# Nanobody mutations against an ERAP1-like C-terminal domain-containing protein

The target is an ERAP1-like C-terminal domain-containing protein from Halocaridina rubra: MNVYTSQRYMLDLIIPLYESTASQESYDNVQQQQLNTLATAWACGLGYDDCIEMAVNLYAKWMKDPDDISIINPNIKKTVYCTAIAEGGGKDWEFAWSKYLEAESSFERGKLLEAMGCTRNTEILHRYLEKAFTKGSRIKQMDALVVFYSVAKNVVGRDVAWNFLRQNGRSIYEQ

The starting nanobody, numbered sequentially along its chain: EVQLVESGGGVVQPGGSLRLSCVASRITVSKHSMAWYRQTPGNQRDWLATITKRGSLKYADSVKGRFTVSRDNAKNTVYLQMNSLRPEDTALYYCRDGPLQYWGQGTLVTVSS

Predicted starting complex, target first:
Amino acid sequence: MNVYTSQRYMLDLIIPLYESTASQESYDNVQQQQLNTLATAWACGLGYDDCIEMAVNLYAKWMKDPDDISIINPNIKKTVYCTAIAEGGGKDWEFAWSKYLEAESSFERGKLLEAMGCTRNTEILHRYLEKAFTKGSRIKQMDALVVFYSVAKNVVGRDVAWNFLRQNGRSIYEQ
Amino acid sequence: EVQLVESGGGVVQPGGSLRLSCVASRITVSKHSMAWYRQTPGNQRDWLATITKRGSLKYADSVKGRFTVSRDNAKNTVYLQMNSLRPEDTALYYCRDGPLQYWGQGTLVTVSS
């Protein structure tokens, strides 16, 4: 079975799970909520158009009404943020940055830090690493490694992270 | 704002057939994945069928071979053809736009003697 056939096979398995769990409006059933979280991450990651469009639309609605915390269900926030930033451009990234700066929850800050590493724009990824490792940065020293790993996990970010490490290894070590 | 209006529900005898319609406004049904769900009192909504944006058809095991989802792009309408109906198919049936997560108001199907 080649890579293309395996991805299509996995998508055929995940779509029913995604659809069957996506209808939950109640969180009383933790197992179904966790299944929806997993199915949403896999569906969007495998390129299911429905999932990607949902994520982009929810993020765009949130950008238009930034104070409405109900737009994106908490259990899919990580996937929605990452997917929308990966599909988007500089404006989508800058919105996440502004939300990171104002976030009061360490969980929300963590989701935003990881999601900002999902952008496919290598120039933004480089600046993001610079922000993380600059003295006086709005990114806490212990969170700088989260930024680095988030960029390194990104297919387009591997070389950016590697070159940054080679050029700045002592600075990263001292932090 | 997006509206989804289901129709075609009613009372039918076991073994009978019924076709549900979902007319959409403010979206184009051929550009979105569209799905059918049903709900009985005291239970969560059950997914039944999806027609994807690309035209792929997906079905829950409980309705495979009995239900068929389709769409008519000229009428901006999604259909659920239900055959070999059983009393356990009695439910409120909903149409859903997957990407925007809109629901219709539902149409009631009752299967009884």

All structures and binding effects here are computer predictions, not measurements.

## P99A

The binder's P99, in CDR3, packs against target D50 and E53. With alanine there, the binder is predicted to end up binding worse. The variant has no reliable pose to inspect, but proline's ring may both fit this surface and stiffen the loop.

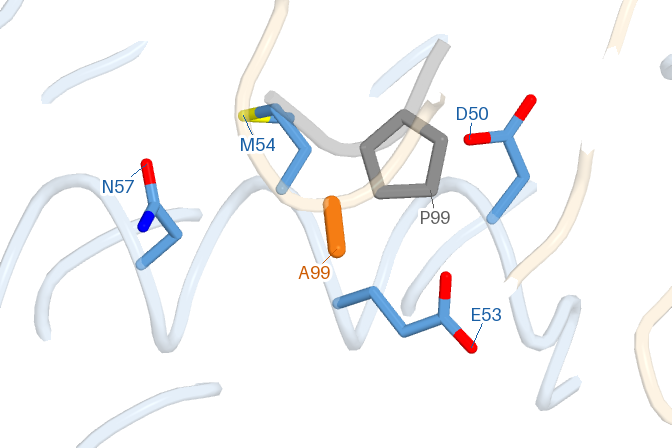
P99A beside target D50, E53, M54 and N57, with the old side chain gray, the new one orange and target residues blue. In every panel, a dashed line is a polar contact in that particular model; only those that persist from model to model count as bonds in the text.

## G98D

Next door, G98 only grazes target D50. The G98D complex is predicted to be far weaker than the parent's, the parent being the best design so far. No dependable pose emerges. Aspartate probably crowds the loop and brings like charges together.

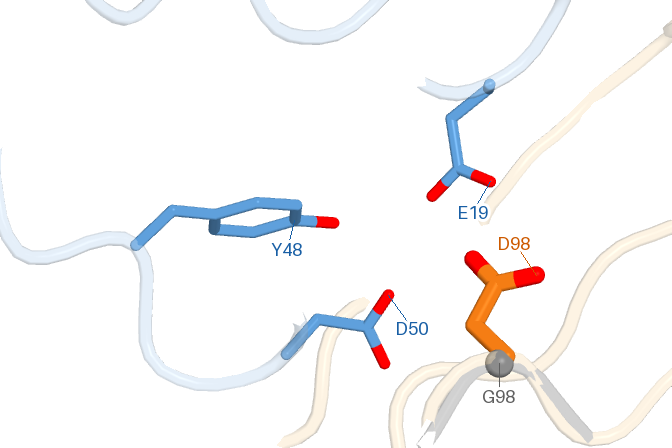
G98D laid onto the parent's pose, near target E19, Y48 and D50.

## L100E

CDR3's L100 rests against target N57. The prediction for L100E is reduced affinity. Its placement is uncertain, though extra negative charge plausibly suits this acidic target helix poorly.

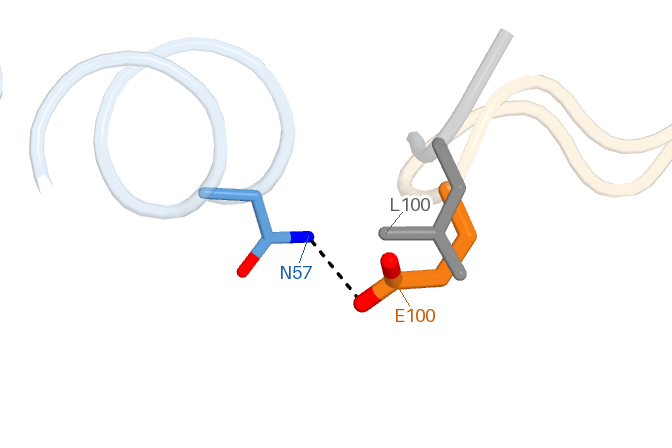
L100E with target N57.

## Y102E

Y102, at the end of CDR3, just brushes target K61. With the parent as baseline, Y102E keeps predicted affinity about level. The glutamate forms no lasting contact, despite the nearby lysine, suggesting that this position is peripheral.

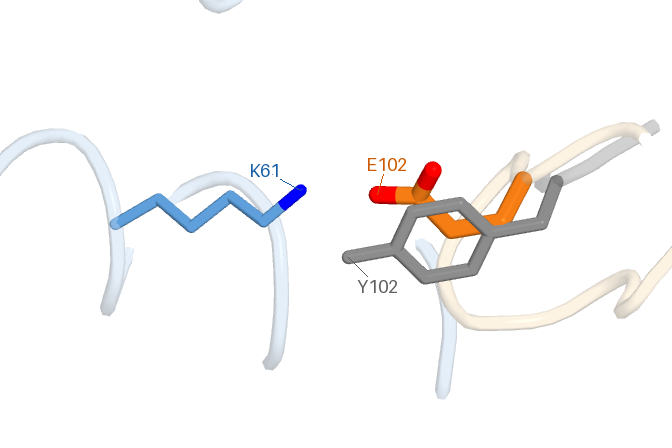
Y102E with target K61.

## S33G/P99L

In CDR1, S33 packs against target D50, while P99 lies on D50 and E53. Introduced together, these mutations produce a large predicted loss in binding, with no trustworthy pose. Losing proline alone was already costly, but this variant cannot separate the two effects.

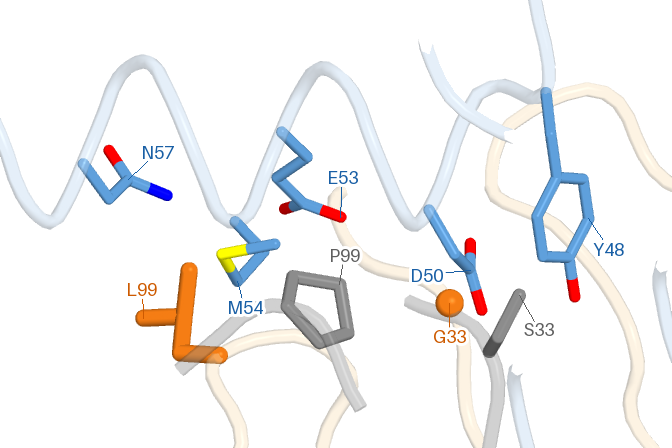
S33G/P99L near target Y48, D50, E53, M54 and N57.

## K31S/Y102L

CDR1's K31 has only a glancing contact with target E53, as Y102 does with K61. This variant is probably a far better binder, going by the prediction, and becomes the parent.

S31 still only skims E53, and L102 has no steady partner. Elsewhere, P99's backbone gains a hydrogen bond to target N57, while L100 leaves N57 and binder R96 loses its hydrogen bond to target A22's backbone. CDR3 may be settling differently, but the contacts don't explain so large a gain, and neither mutation can be credited alone.

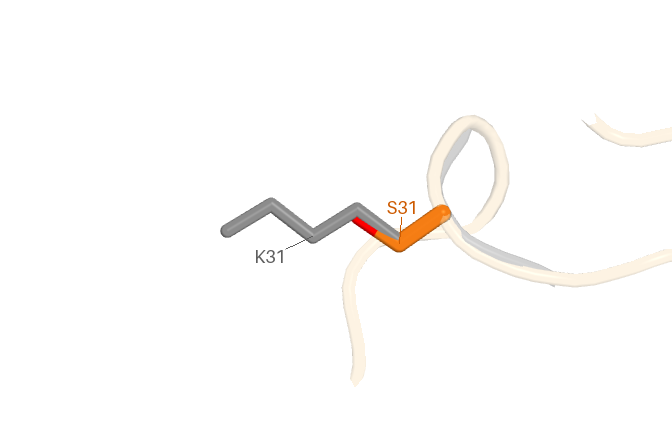
K31S, with no target residue close enough to draw.

## S33G

In this parent, S33 hydrogen-bonds to target Y48 and D50 and packs against D50. With S33G alone, the binder ends up with better predicted binding, and the mutation is carried forward.

G33 hydrogen-bonds to D50 through its backbone. Removing the side chain may let the main chain sit more comfortably against the aspartate. This also points to P99L as the likelier problem in S33G/P99L, although the background has changed.

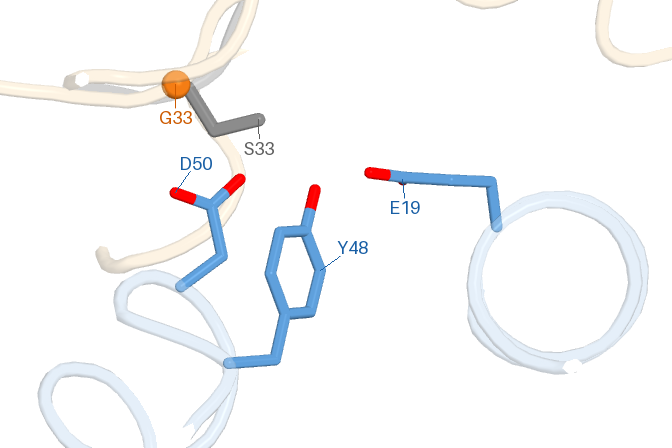
S33G with target E19, Y48 and D50.

## R54T

CDR2's R54 forms a salt bridge with target D49. The R54T complex is predicted to be less tight than the parent's. Threonine makes no stable contact, presumably because it lacks both arginine's reach and its positive charge.

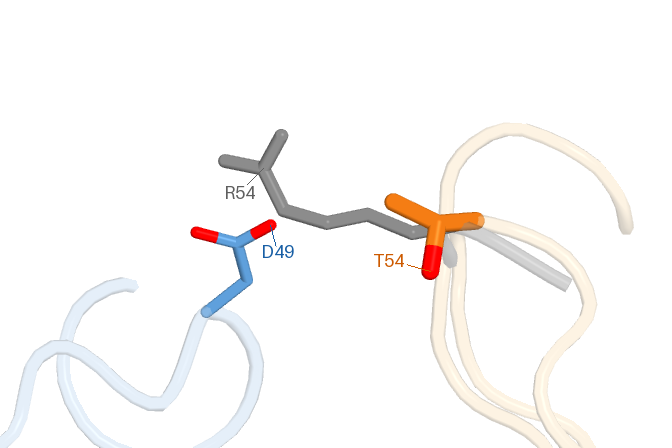
R54T with target D49.

## P99D

P99 now combines its packing on target D50 and E53 with the backbone hydrogen bond to N57. P99D comes out as strongly affinity-reducing in the prediction, and its pose is unresolved. It likely pays twice, losing the ring and placing a carboxylate beside acidic residues.

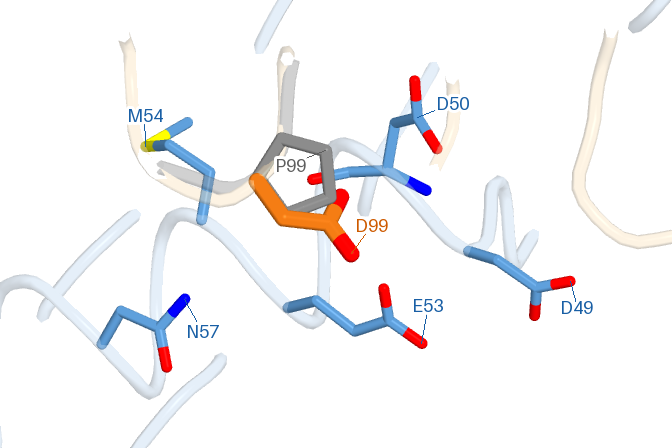
P99D laid onto the parent's pose, near target D49, D50, E53, M54 and N57.

## T52N

T52, in CDR2, lightly touches target Y48. Relative to the parent, T52N lowers predicted affinity. Asparagine holds no consistent contact, binder W47 comes off target S20, and binder K58 gains packing on target D12. Threonine's compact, branched shape may seat this region better, though the evidence is thin.

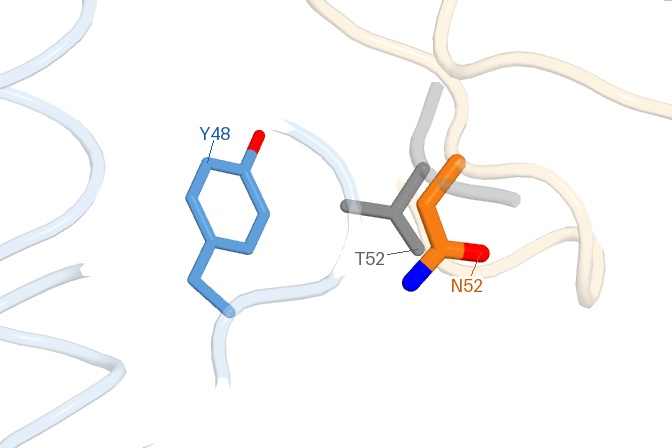
T52N with target Y48.

## G33E

G33 meets target D50 through a backbone hydrogen bond. Putting glutamate here produces a large loss in computed binding. No convincing pose remains. A long acidic side chain would probably crowd the site and repel D50.

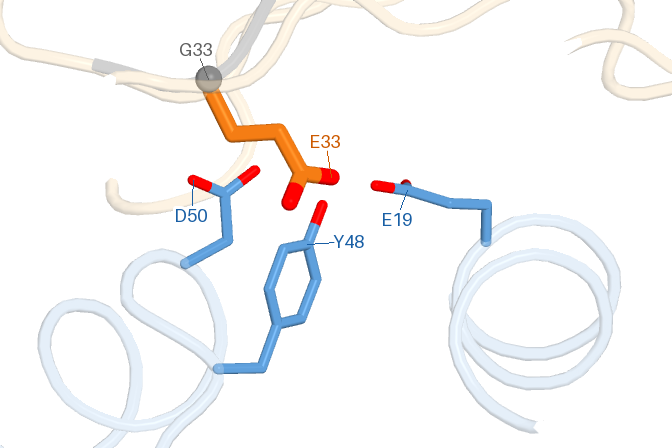
G33E laid onto the parent's pose, near target E19, Y48 and D50.

## H32R

CDR1's H32 sits at the fringe of target D50 and E53. H32R is probably a neutral change for predicted binding, so the parent stays. Arginine remains just as marginal and forms no salt bridge. Positive charge near an acidic patch is apparently not enough by itself.

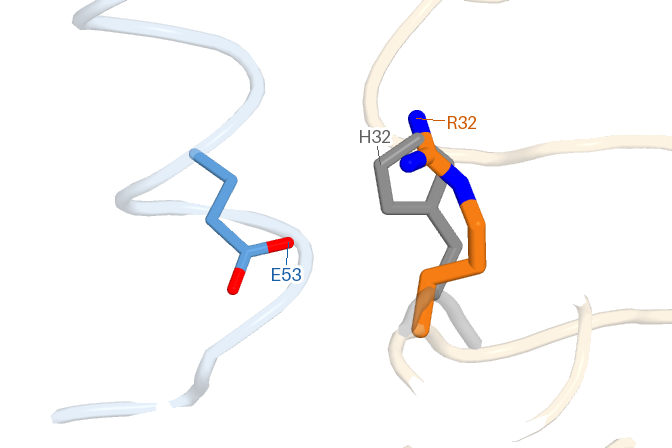
H32R with target E53.

## G33D

This mutation puts a shorter acid in place of G33, whose backbone bonds to target D50. The binder ends up binding far worse in the prediction. It adopts a different pose, with D33 only grazing target S23. Crowding and repulsion at D50 could both disfavor the original arrangement.

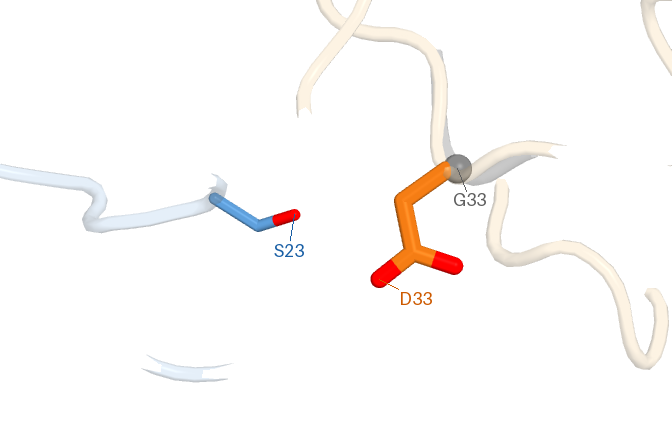
G33D with target S23, the parent laid onto the new pose.

## T50Y/R96I

CDR2's T50 packs against target E19, while CDR3's R96 only brushes target A22 and S23. The double variant's complex is predicted to be much weaker than the parent's, and cannot be placed with confidence. Tyrosine may be too bulky, or the arginine's charge may be missed; the pair doesn't tell us which.

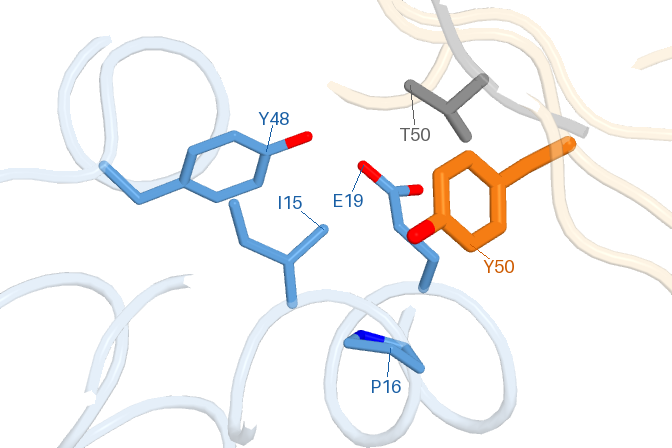
T50Y with target I15, P16, E19 and Y48.

## K58Y

K58, in CDR2, makes a salt bridge with target D12 and packs against I15. K58Y is predicted to enhance affinity and becomes the parent.

Tyrosine hydrogen-bonds to D12 and packs against D12, I15 and P16. Its ring likely covers the nonpolar I15/P16 patch better than lysine does, while keeping a polar link to the aspartate. That appears to outweigh the lost salt bridge.

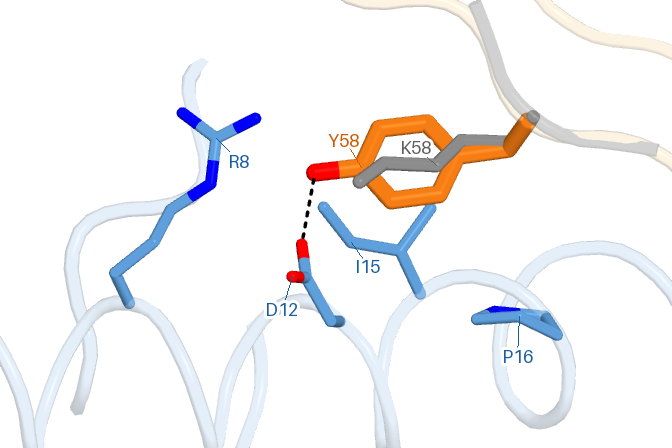
K58Y with target R8, D12, I15 and P16.

## G33I

Here a branched, nonpolar residue replaces G33, which still hydrogen-bonds to target D50 through its backbone. With the parent as baseline, G33I greatly lowers predicted affinity, and no clear pose is found. Isoleucine is uncharged, so repulsion cannot be the whole story at this position. There is probably too little room for its side chain.

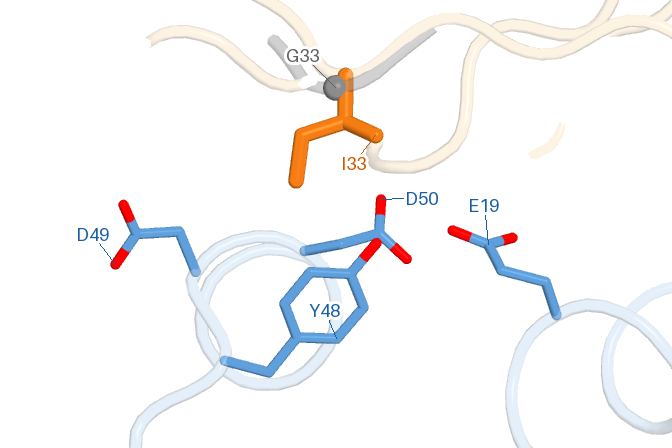
G33I with target E19, Y48, D49 and D50.

## R96D

R96 now makes only a faint contact with target A22. Introduced into the parent, R96D produces a steep loss in predicted binding and leaves no credible pose. Direct contact doesn't explain this. Arginine may support CDR3's shape or complement the acidic surface, either of which would also fit T50Y/R96I.

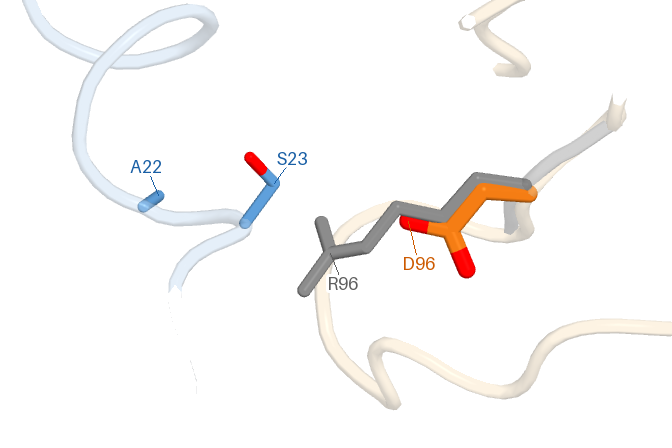
R96D laid onto the parent's pose, near target A22 and S23.

## G33P

G33 supplies its backbone hydrogen bond to target D50. The proline variant is probably a far worse binder, according to the prediction. P33 packs against D50, but the hydrogen bond is gone, and proline has no backbone NH to donate. Binder K53 also loses its packing on target D49, and binder Y58 comes off target P16. Together, the substitutions at 33 suggest a tight site that needs an accessible backbone.

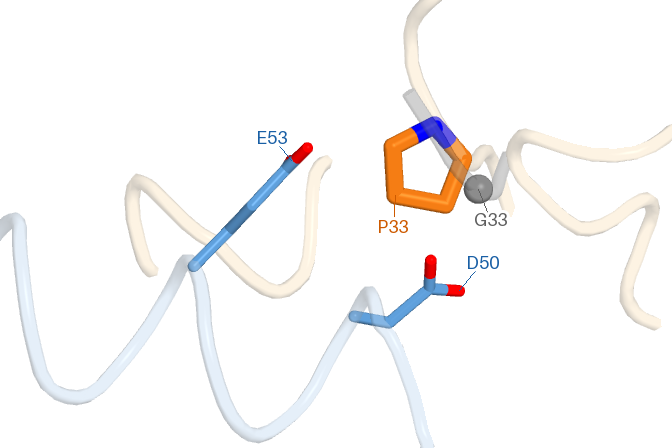
G33P with target D50 and E53.

## The final design and what the target wants

The best design is K31S/S33G/K58Y/Y102L, with a confidently modelled interface and far better predicted binding than the start: EVQLVESGGGVVQPGGSLRLSCVASRITVSSHGMAWYRQTPGNQRDWLATITKRGSLYYADSVKGRFTVSRDNAKNTVYLQMNSLRPEDTALYYCRDGPLQLWGQGTLVTVSS

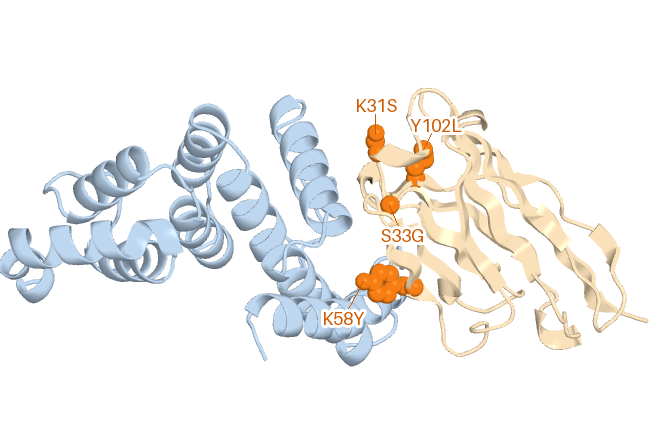
The whole final complex, with the target pale blue, the binder pale orange and the side chains that differ from the start as orange spheres.

Around the target's acidic D49, D50 and E53, the predictions favor a close fit with well-placed positive charge. That means glycine at binder position 33, bonding to D50 through its backbone, and proline at 99, packing on D50 and E53 with a backbone bond to N57. Binder R54 provides the long, basic side chain that reaches D49, and K53, never varied, pairs with E53.

On the target's D12/I15/P16 patch, the predictions favor tyrosine at binder position 58, an aromatic ring with a polar tip. Binder T52 is preferred to asparagine beside target Y48. The framework also carries part of the modelled interface, though none of it was varied: W47 packs on target P16, E19 and S20, Y37 bonds to E19's backbone, Q44 bonds to Q24, and Y37 and W103 rest on S23. Binder S31 and L102 are best kept as a pair, since their benefit was only seen together.

The predictions argue against acidic residues at binder positions 33, 96, 98, 99 and 100, against bulk or proline at 33, and against replacing P99. R96 is worth keeping too, even though it makes so little contact with the target.